The target was the alkaline proteinase inhibitor/outer membrane lipoprotein Omp19 domain-containing protein from Paracoccaceae.

Target sequence: MTRSAAAFLALLCLAAQAQAQVLPDFAGNWDGDGTLTRAGEPAQTFRCRLRIVPLDPREAQFVGRCVTAQGSQSVNYTLTERADGTLIATDRRPLPDTRPTELTGTASAGQLRFSDEDGAGVTLTRDGERLQFLIAGTDDAGPVRGEAVLHMRD

Starting minibinder sequence: MKRFVKLSDYLTEDDLVEVRMQAIENDPDWFAFDDSDPDVLIHTIYEKGGKTFYVSMPRPRKSAAYQIFFAGLHSNSNLYGFLDD

Computed backbone of the complex, before any changes:
């Protein structure tokens, strides 16, 4: 009785601690386009290519390159998922003489979200074979929002 | 004979998006670049309307925060290349 009860409680504890690790569900090469909107300006084409490379079940590289007609930019973070669903995005290679950037957020089923202390940040949402990519913030002119629907590529 | 041209004089905004992304896709290390290196050029050959453009541009730089990220996308940086027509 007591050994069976202890084994049952241990199995329940293991099941509770076996929360889904979310980062592996986002692994892949993703490519697609959408729109970038900035207050007071027409929407423009926003195209991104993202790569999410698992390093282990709780750690992945997040690398992205995005373009508009006016320019291009990239992001490069190490994503770390804690057991409680906390997500940390750390600047993978900080520029010389700059402070490392750390963004915080959540990893939940089908969604990664991380942002800075002002709420500017990134949301990734899995929708079947698609990855919805949202990056948003505020600049001198007001709200800025980029969103794209990405598809897995080989 | 090739002429040095400003791409926006010949190409639409959607074309310029494609040019930029083609150059990125031609970069074999787009996900593994080292931002501490000197500026690296990436390249593409873009064809439209019987014209061929030989384009070089800097590899997209890493941004550490959303302000730098959006500033790069709104930089209003012109693309230049060689036109062979």
């Amino acid at each position: 009785m007591t050994r069976s009860a202890a084994a049952f409680l241990a199995l329940l504890c293991l099941a509770a601690q076996a929360q889904a690790q979310v980062l592996p569900d986002f692994a892949g090469n993703w490519d697609g386009d959408g729109t970038l909107t900035r207050a007071g300006e027409p929407a423009q084409t926003f195209r991104c290519r993202l790569r999410i490379v698992p390093l282990d079940p709780r750690e992945a590289q997040f690398v992205g390159r995005c373009v508009t007609a006016q320019g291009s930019q990239s992001v490069n973070y190490t994503l770390t998922e804690r057991a409680d669903g906390t997500l940390i995005a750390t600047d993978r290679r900080p520029l010389p003489d700059t402070r490392p950037t750390e963004l915080t957020g959540t990893a939940s089923a089908g969604q990664l979200r991380f942002s800075d202390e002002d709420g500017a940040g990134v949301t990734l949402t899995r929708d079947g074979e698609r990855l919805q990519f949202l990056i948003a913030g505020t600049d001198d002119a007001g709200p800025v929002r980029g969103e794209a629907v990405l598809h897995m590529r080989d | 004979m090739k002429r040095f041209v400003k791409l926006s004089d010949y190409l639409t905004e959607d074309d310029l998006v494609e040019v930029r992304m083609q150059a990125i896709e031609n970069d074999p290390d787009w996900f593994a670049f080292d931002d501490s290196d000197p500026d690296v050029l990436i390249h593409t050959i873009y064809e439209k309307g019987g014209k061929t453009f030989y384009v070089s541009m800097p590899r997209p730089r890493k941004s550490a925060a959303y302000q730098i990220f959006f500033a790069g996308l709104h930089s209003n940086s012109n693309l230049y290349g060689f036109l062979d027509d």

All structures and binding outcomes described here were computed, and none was measured.

## Candidate 1

Aspartate in place of Glu18, in the binder's first helix, was predicted to leave binding about the same. The shorter acid still formed the salt bridge with target Arg47, suggesting that either length served. The starting design remained the incumbent.

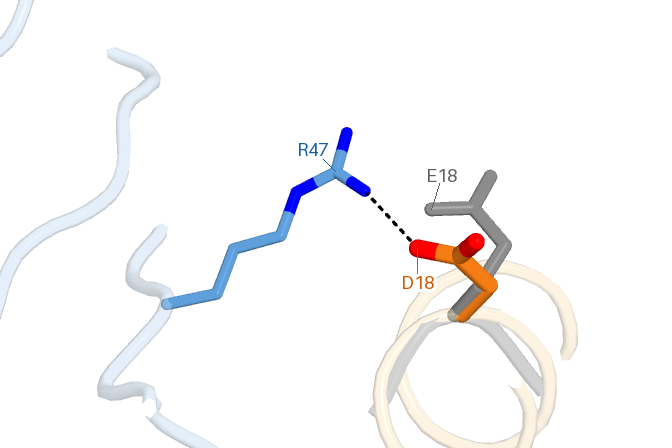
Aspartate (orange) in place of Glu18 (gray), with target Arg47 (blue). Here and below, any dashes link polar atoms that lie close in one sampled model; a bond that most other predictions lack is treated as absent in the text.

## Candidate 2

Aspartate in place of Arg20, isoleucine in place of Met21, tryptophan in place of Phe31 and leucine in place of Lys62 were together predicted to impair binding severely. In the incumbent, Arg20 hydrogen-bonded to the backbone of target Thr68 and Ala69, Met21 lay against target residues 47–49 and Val67, Phe31 touched target Arg51, and Lys62 paired with target Asp91. The candidate could not be placed reliably on the target, so the cause remained unresolved.

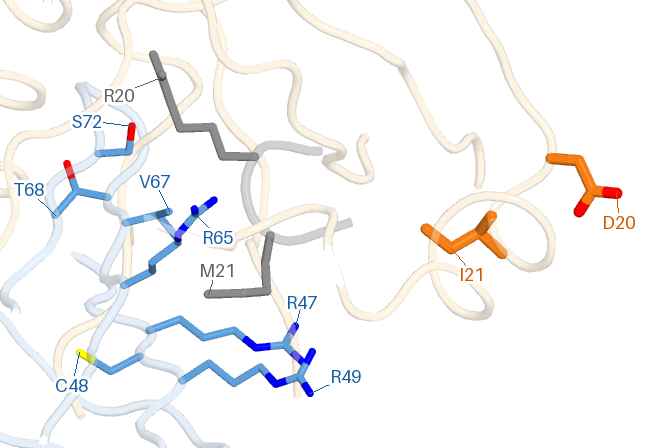
Isoleucine in place of Met21 and aspartate in place of Arg20, overlaid on the earlier pose near target Arg47, Arg49, Val67 and Thr68.

## Candidate 3

With aspartate in place of Phe31, a binder loop residue, binding was predicted to improve. The phenyl ring had only rested against target Arg51, whereas the carboxylate kept that contact and added a salt bridge, the likely source of the gain. Binder Gly72 also gained backbone hydrogen bonds to target Ser72 and Gln73. This candidate became the incumbent.

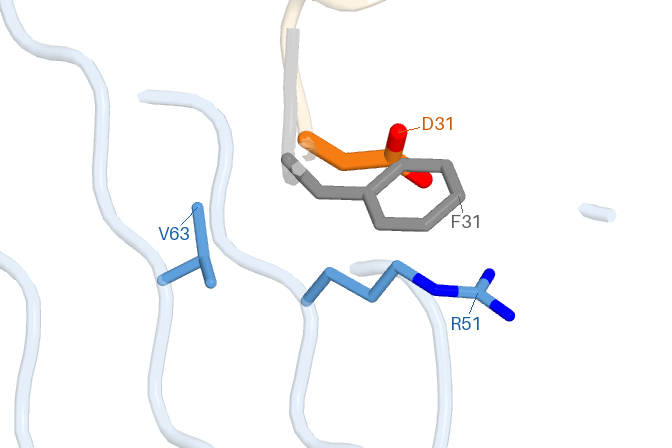
Aspartate in place of Phe31, with target Arg51 and Val63.

## Candidate 4

Threonine in place of Arg20, with aspartate in place of His74, was predicted to impair binding greatly. Threonine still touched target Val67 but lost the hydrogen bonds to the target backbone, probably for lack of reach. In the second helix, aspartate gave up the histidine's packing against target Arg38. Either loss could have been responsible.

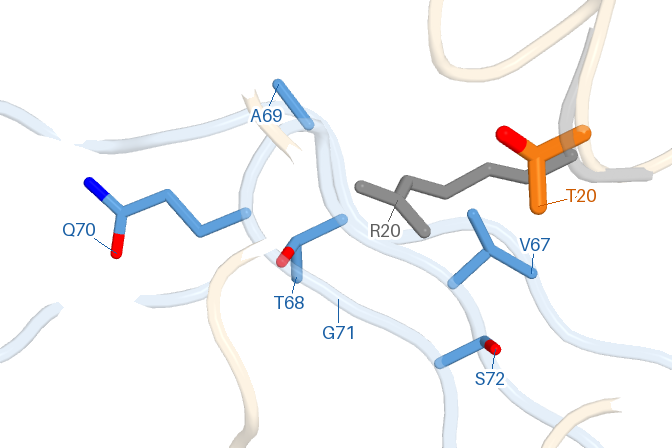
Threonine in place of Arg20, beside target Val67 through Ser72.

## Candidate 5

Serine in place of Ala65 made little difference to predicted binding. The loop alanine had touched target Thr101, while serine found no lasting partner, so that small contact appeared dispensable. The incumbent was retained.

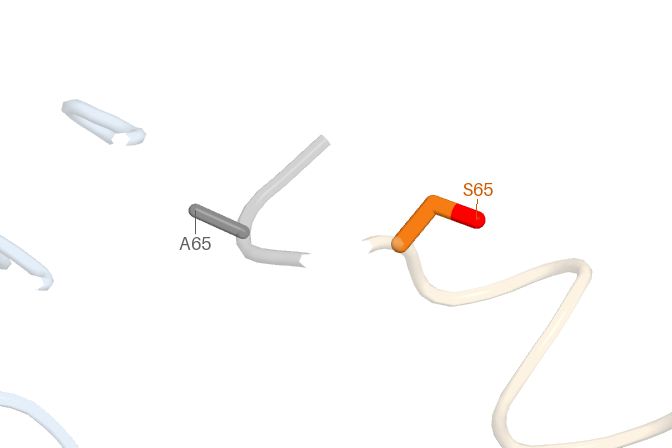
Serine in place of Ala65, with the earlier binder overlaid on the new pose and no target residue near enough to draw.

## Candidate 6

Asparagines in place of both Phe33 and Ala71 were predicted to impair binding sharply. The ring of binder Phe33 had extended from a loop onto target strand residues Gln61, Val63, Asn76, Tyr77 and Thr78, but the small amide only grazed Asn76. Binder position 71 scarcely met the target in either form, making loss of the ring the likelier, though unisolated, cause.

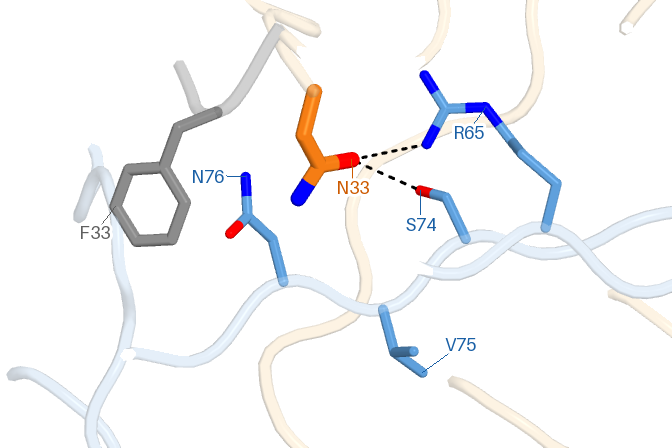
Asparagine in place of Phe33 near target Arg65 and Asn76, with the earlier binder overlaid on the new pose.

## Candidate 7

A large impairment of binding was predicted for glutamate in place of Met21 combined with valine in place of Ala65. Glutamate formed a salt bridge with target Arg49 but lost methionine's packing against target Arg47, Cys48 and Val67. Valine lost the contact with target Thr101, as serine had without penalty. The new charge pair may not have repaid the lost packing, although valine's bulk could also have contributed.

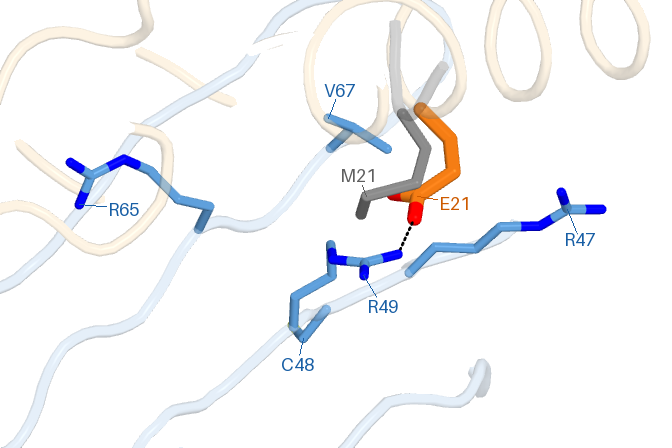
Glutamate in place of Met21, with target Arg47, Cys48, Arg49 and Val67.

## Candidate 8

Glutamine in place of binder Asp31 was predicted to impair binding. The neutral amide lost the salt bridge to target Arg51 and hardly touched that residue. Aspartate had now outranked both an aromatic and a neutral polar side chain, pointing to its charge as the useful feature.

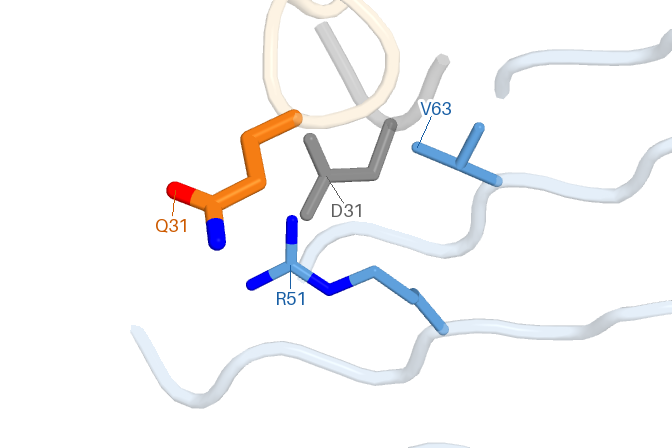
Glutamine in place of binder Asp31, with target Arg51 and Val63.

## Candidate 9

Glutamate in place of Arg20, asparagine in place of Lys62, and methionines in place of Ala65 and Phe69 were predicted to impair binding severely. Glutamate hydrogen-bonded to target Ser72 but could not replace arginine as a donor to the target backbone. Asparagine bonded to the backbone of target Val75, and both methionines made only glancing contact. Every candidate lacking binder Arg20 had fared poorly, though none changed it alone.

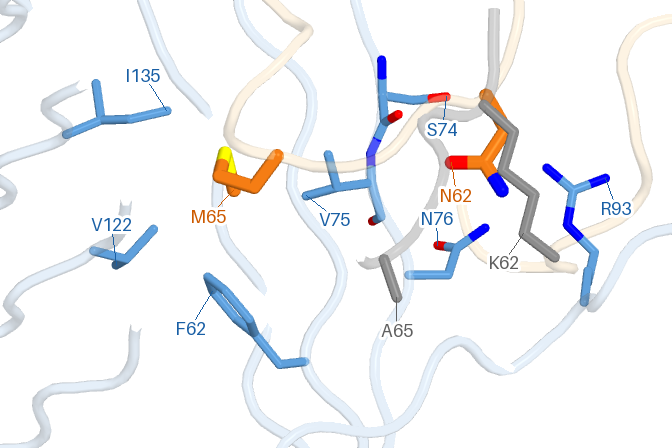
Asparagine in place of Lys62 and methionine in place of Ala65, near target Ser74, Val75, Asn76 and Arg93.

## Candidate 10

With methionine in place of Glu25 and histidine in place of Ser36, predicted binding was essentially unchanged. Methionine kept the packing against target Arg49 while removing both a salt bridge to target Arg47 and a like-charge approach to target Asp31, effects that may have cancelled. Binder position 36 had no stable contact before or after. Neither substitution was kept.

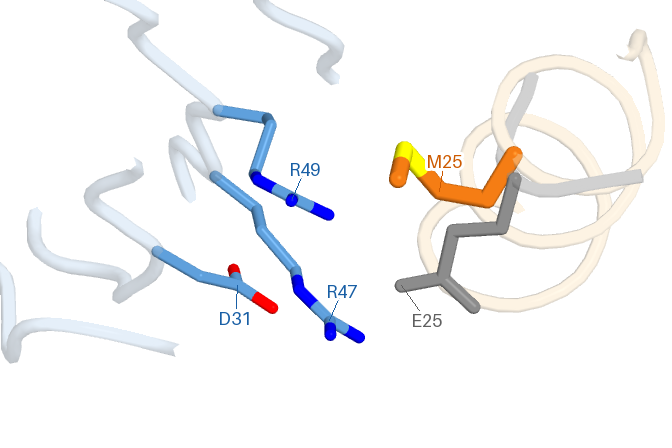
Methionine in place of Glu25, with target Asp31, Arg47 and Arg49.

## Candidate 11

Tyrosine in place of Phe70 and methionine in place of Ala71 were predicted to be roughly neutral, and the incumbent stood. Phenylalanine had packed against target Ile135, Ala136 and Val144, whereas tyrosine only brushed target Thr138 and Asp139. Methionine made no persistent contact. The contacts did not explain why the lost packing cost so little.

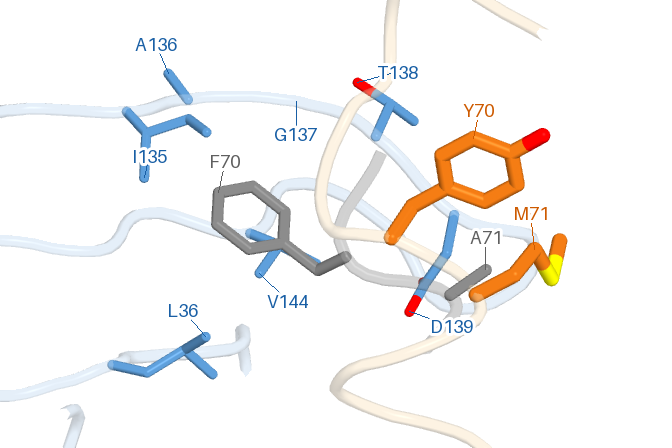
Tyrosine in place of Phe70 and methionine in place of Ala71, near target Leu36, Ile135 through Asp139, and Val144.

## Candidate 12

Aspartate in place of Phe82 had no clear effect on predicted binding and was not retained. Neither side chain at this binder strand position engaged the target steadily, which probably explained the tolerance.

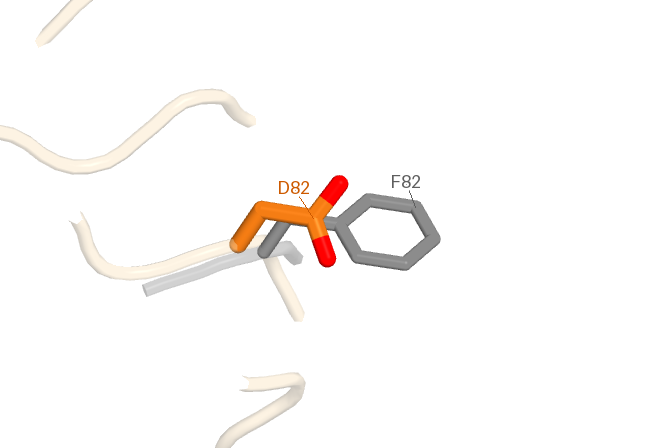
Aspartate in place of Phe82, with no target residue close enough to show.

## Candidate 13

Leucine in place of Arg61 and alanine in place of Lys62 left predicted binding level with the incumbent, which was kept. Both loop positions still hydrogen-bonded to target Ser74 through their backbones, although their contacts with target Gln73 and Asn76 disappeared. This segment seemed to rely more on its main chain than on its charges.

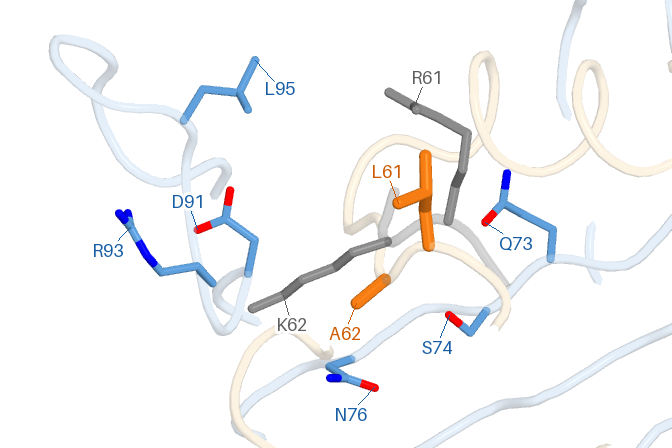
Leucine in place of Arg61 and alanine in place of Lys62, near target Gln73, Ser74 and Asn76.

## Candidate 14

Asparagine in place of Gln67 and leucine in place of His74, both in the second helix, were predicted to improve binding. Histidine had packed only against target Arg38, while leucine also reached target Leu36 and Val144, nonpolar partners suited to an aliphatic side chain. Asparagine merely skimmed target Thr138, so leucine was the more plausible contributor, although the two were not separated. Both entered the new incumbent.

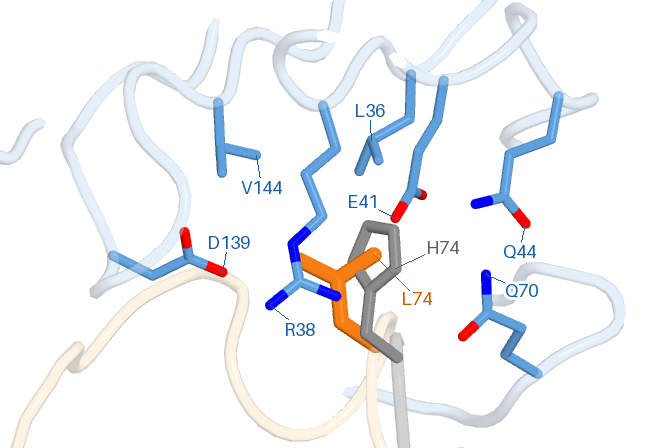
Leucine in place of His74, with target Leu36, Arg38 and Val144.

## Candidate 15

Binding was predicted to be impaired by aspartate in place of Leu74. Packing against target Leu36, Arg38 and Val144 gave way to a marginal contact with target Gln70, and no salt bridge formed with Arg38. This single substitution suggested that the site favored nonpolar packing despite the nearby arginine. Leucine stayed.

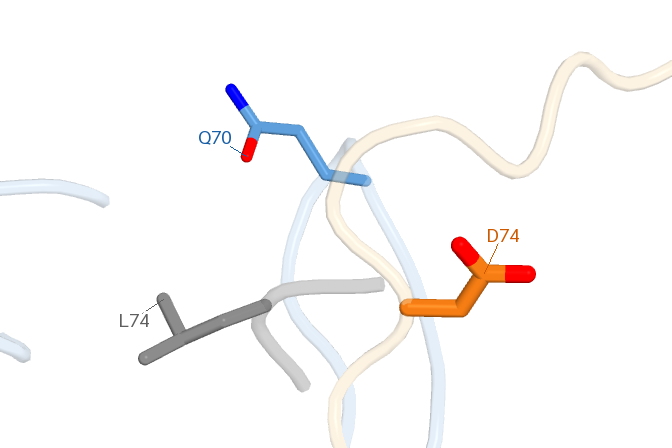
Aspartate in place of Leu74 near target Gln70, with the earlier binder overlaid on the new pose.

## Candidate 16

Serine in place of Lys62 was predicted neither to improve nor to impair binding appreciably. In this incumbent, lysine formed a salt bridge with target Asp91, bonded to the backbone of target Arg93 and touched target Leu95. Serine made only a hydrogen bond to Arg93, again implying that the charge was dispensable. The incumbent was unchanged.

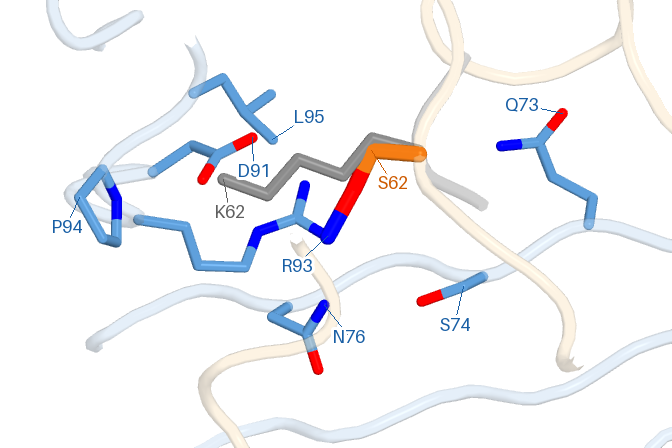
Serine in place of Lys62, with target Asp91, Arg93 and Leu95.

## Candidate 17

Alanine in place of Asp35, serine in place of Ala65, proline in place of Tyr66 and glutamate in place of Ile68 were jointly predicted to improve binding, and all were carried forward. Tyrosine had touched target Asp139, whereas proline settled against target Leu103, Ala120 and Gly121. Its rigid ring may also have suited the start of the second helix.

Alanine exchanged aspartate's salt bridge with target Arg65 and hydrogen bonds to target Ser74 and Asn76 for a backbone hydrogen bond to Arg65. Glutamate lost isoleucine's contact with target Leu103, and serine, neutral when tried alone, stayed peripheral. No single substitution could be credited.

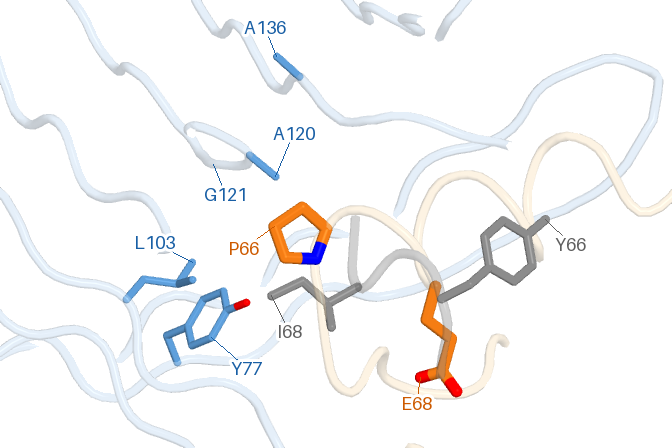
Proline in place of Tyr66 and glutamate in place of Ile68 near target Leu103, Ala120 and Gly121, with the earlier binder overlaid on the new pose.

## Final design and target preferences

Candidate 17 was the best design overall, with a confidently modelled interface and predicted binding far better than that of the start. It combined its own substitutions with Asp31, Asn67 and Leu74 from earlier incumbents.

Final sequence: MKRFVKLSDYLTEDDLVEVRMQAIENDPDWDAFDASDPDVLIHTIYEKGGKTFYVSMPRPRKSASPNEFFAGLLSNSNLYGFLDD

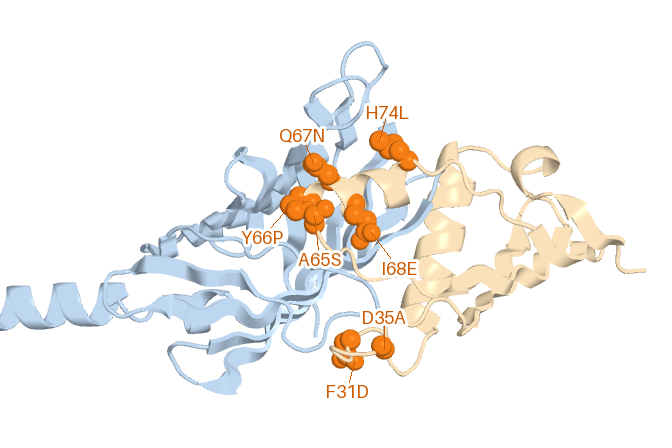
The final complex, with the target pale blue, the binder pale orange and side chains differing from the start as orange spheres.

In the binder's first helix, the predictions favored a long hydrogen-bond donor, Arg20, reaching the backbone of target Thr68 and Ala69, and a flexible nonpolar residue, Met21, against the target strands. In the following loop they favored an acid at position 31 facing target Arg51 and an aromatic ring at 33. Support for positions 20, 21 and 33 came only from combined substitutions.

In the second helix, the predictions favored leucine at 74 beside target Leu36 and Arg38. Binder Pro66, Phe69, Phe70 and Leu73 supplied further nonpolar packing in the final model, though tyrosine had been tolerated at 70. Binder positions 61 and 62 accepted uncharged side chains.

The predictions disfavored a neutral residue at binder position 31, aspartate at 74, and combinations that removed Arg20 or made Met21 or Phe33 polar. On this arginine-rich surface, an added acid appeared useful where it gained a salt bridge while preserving the existing packing.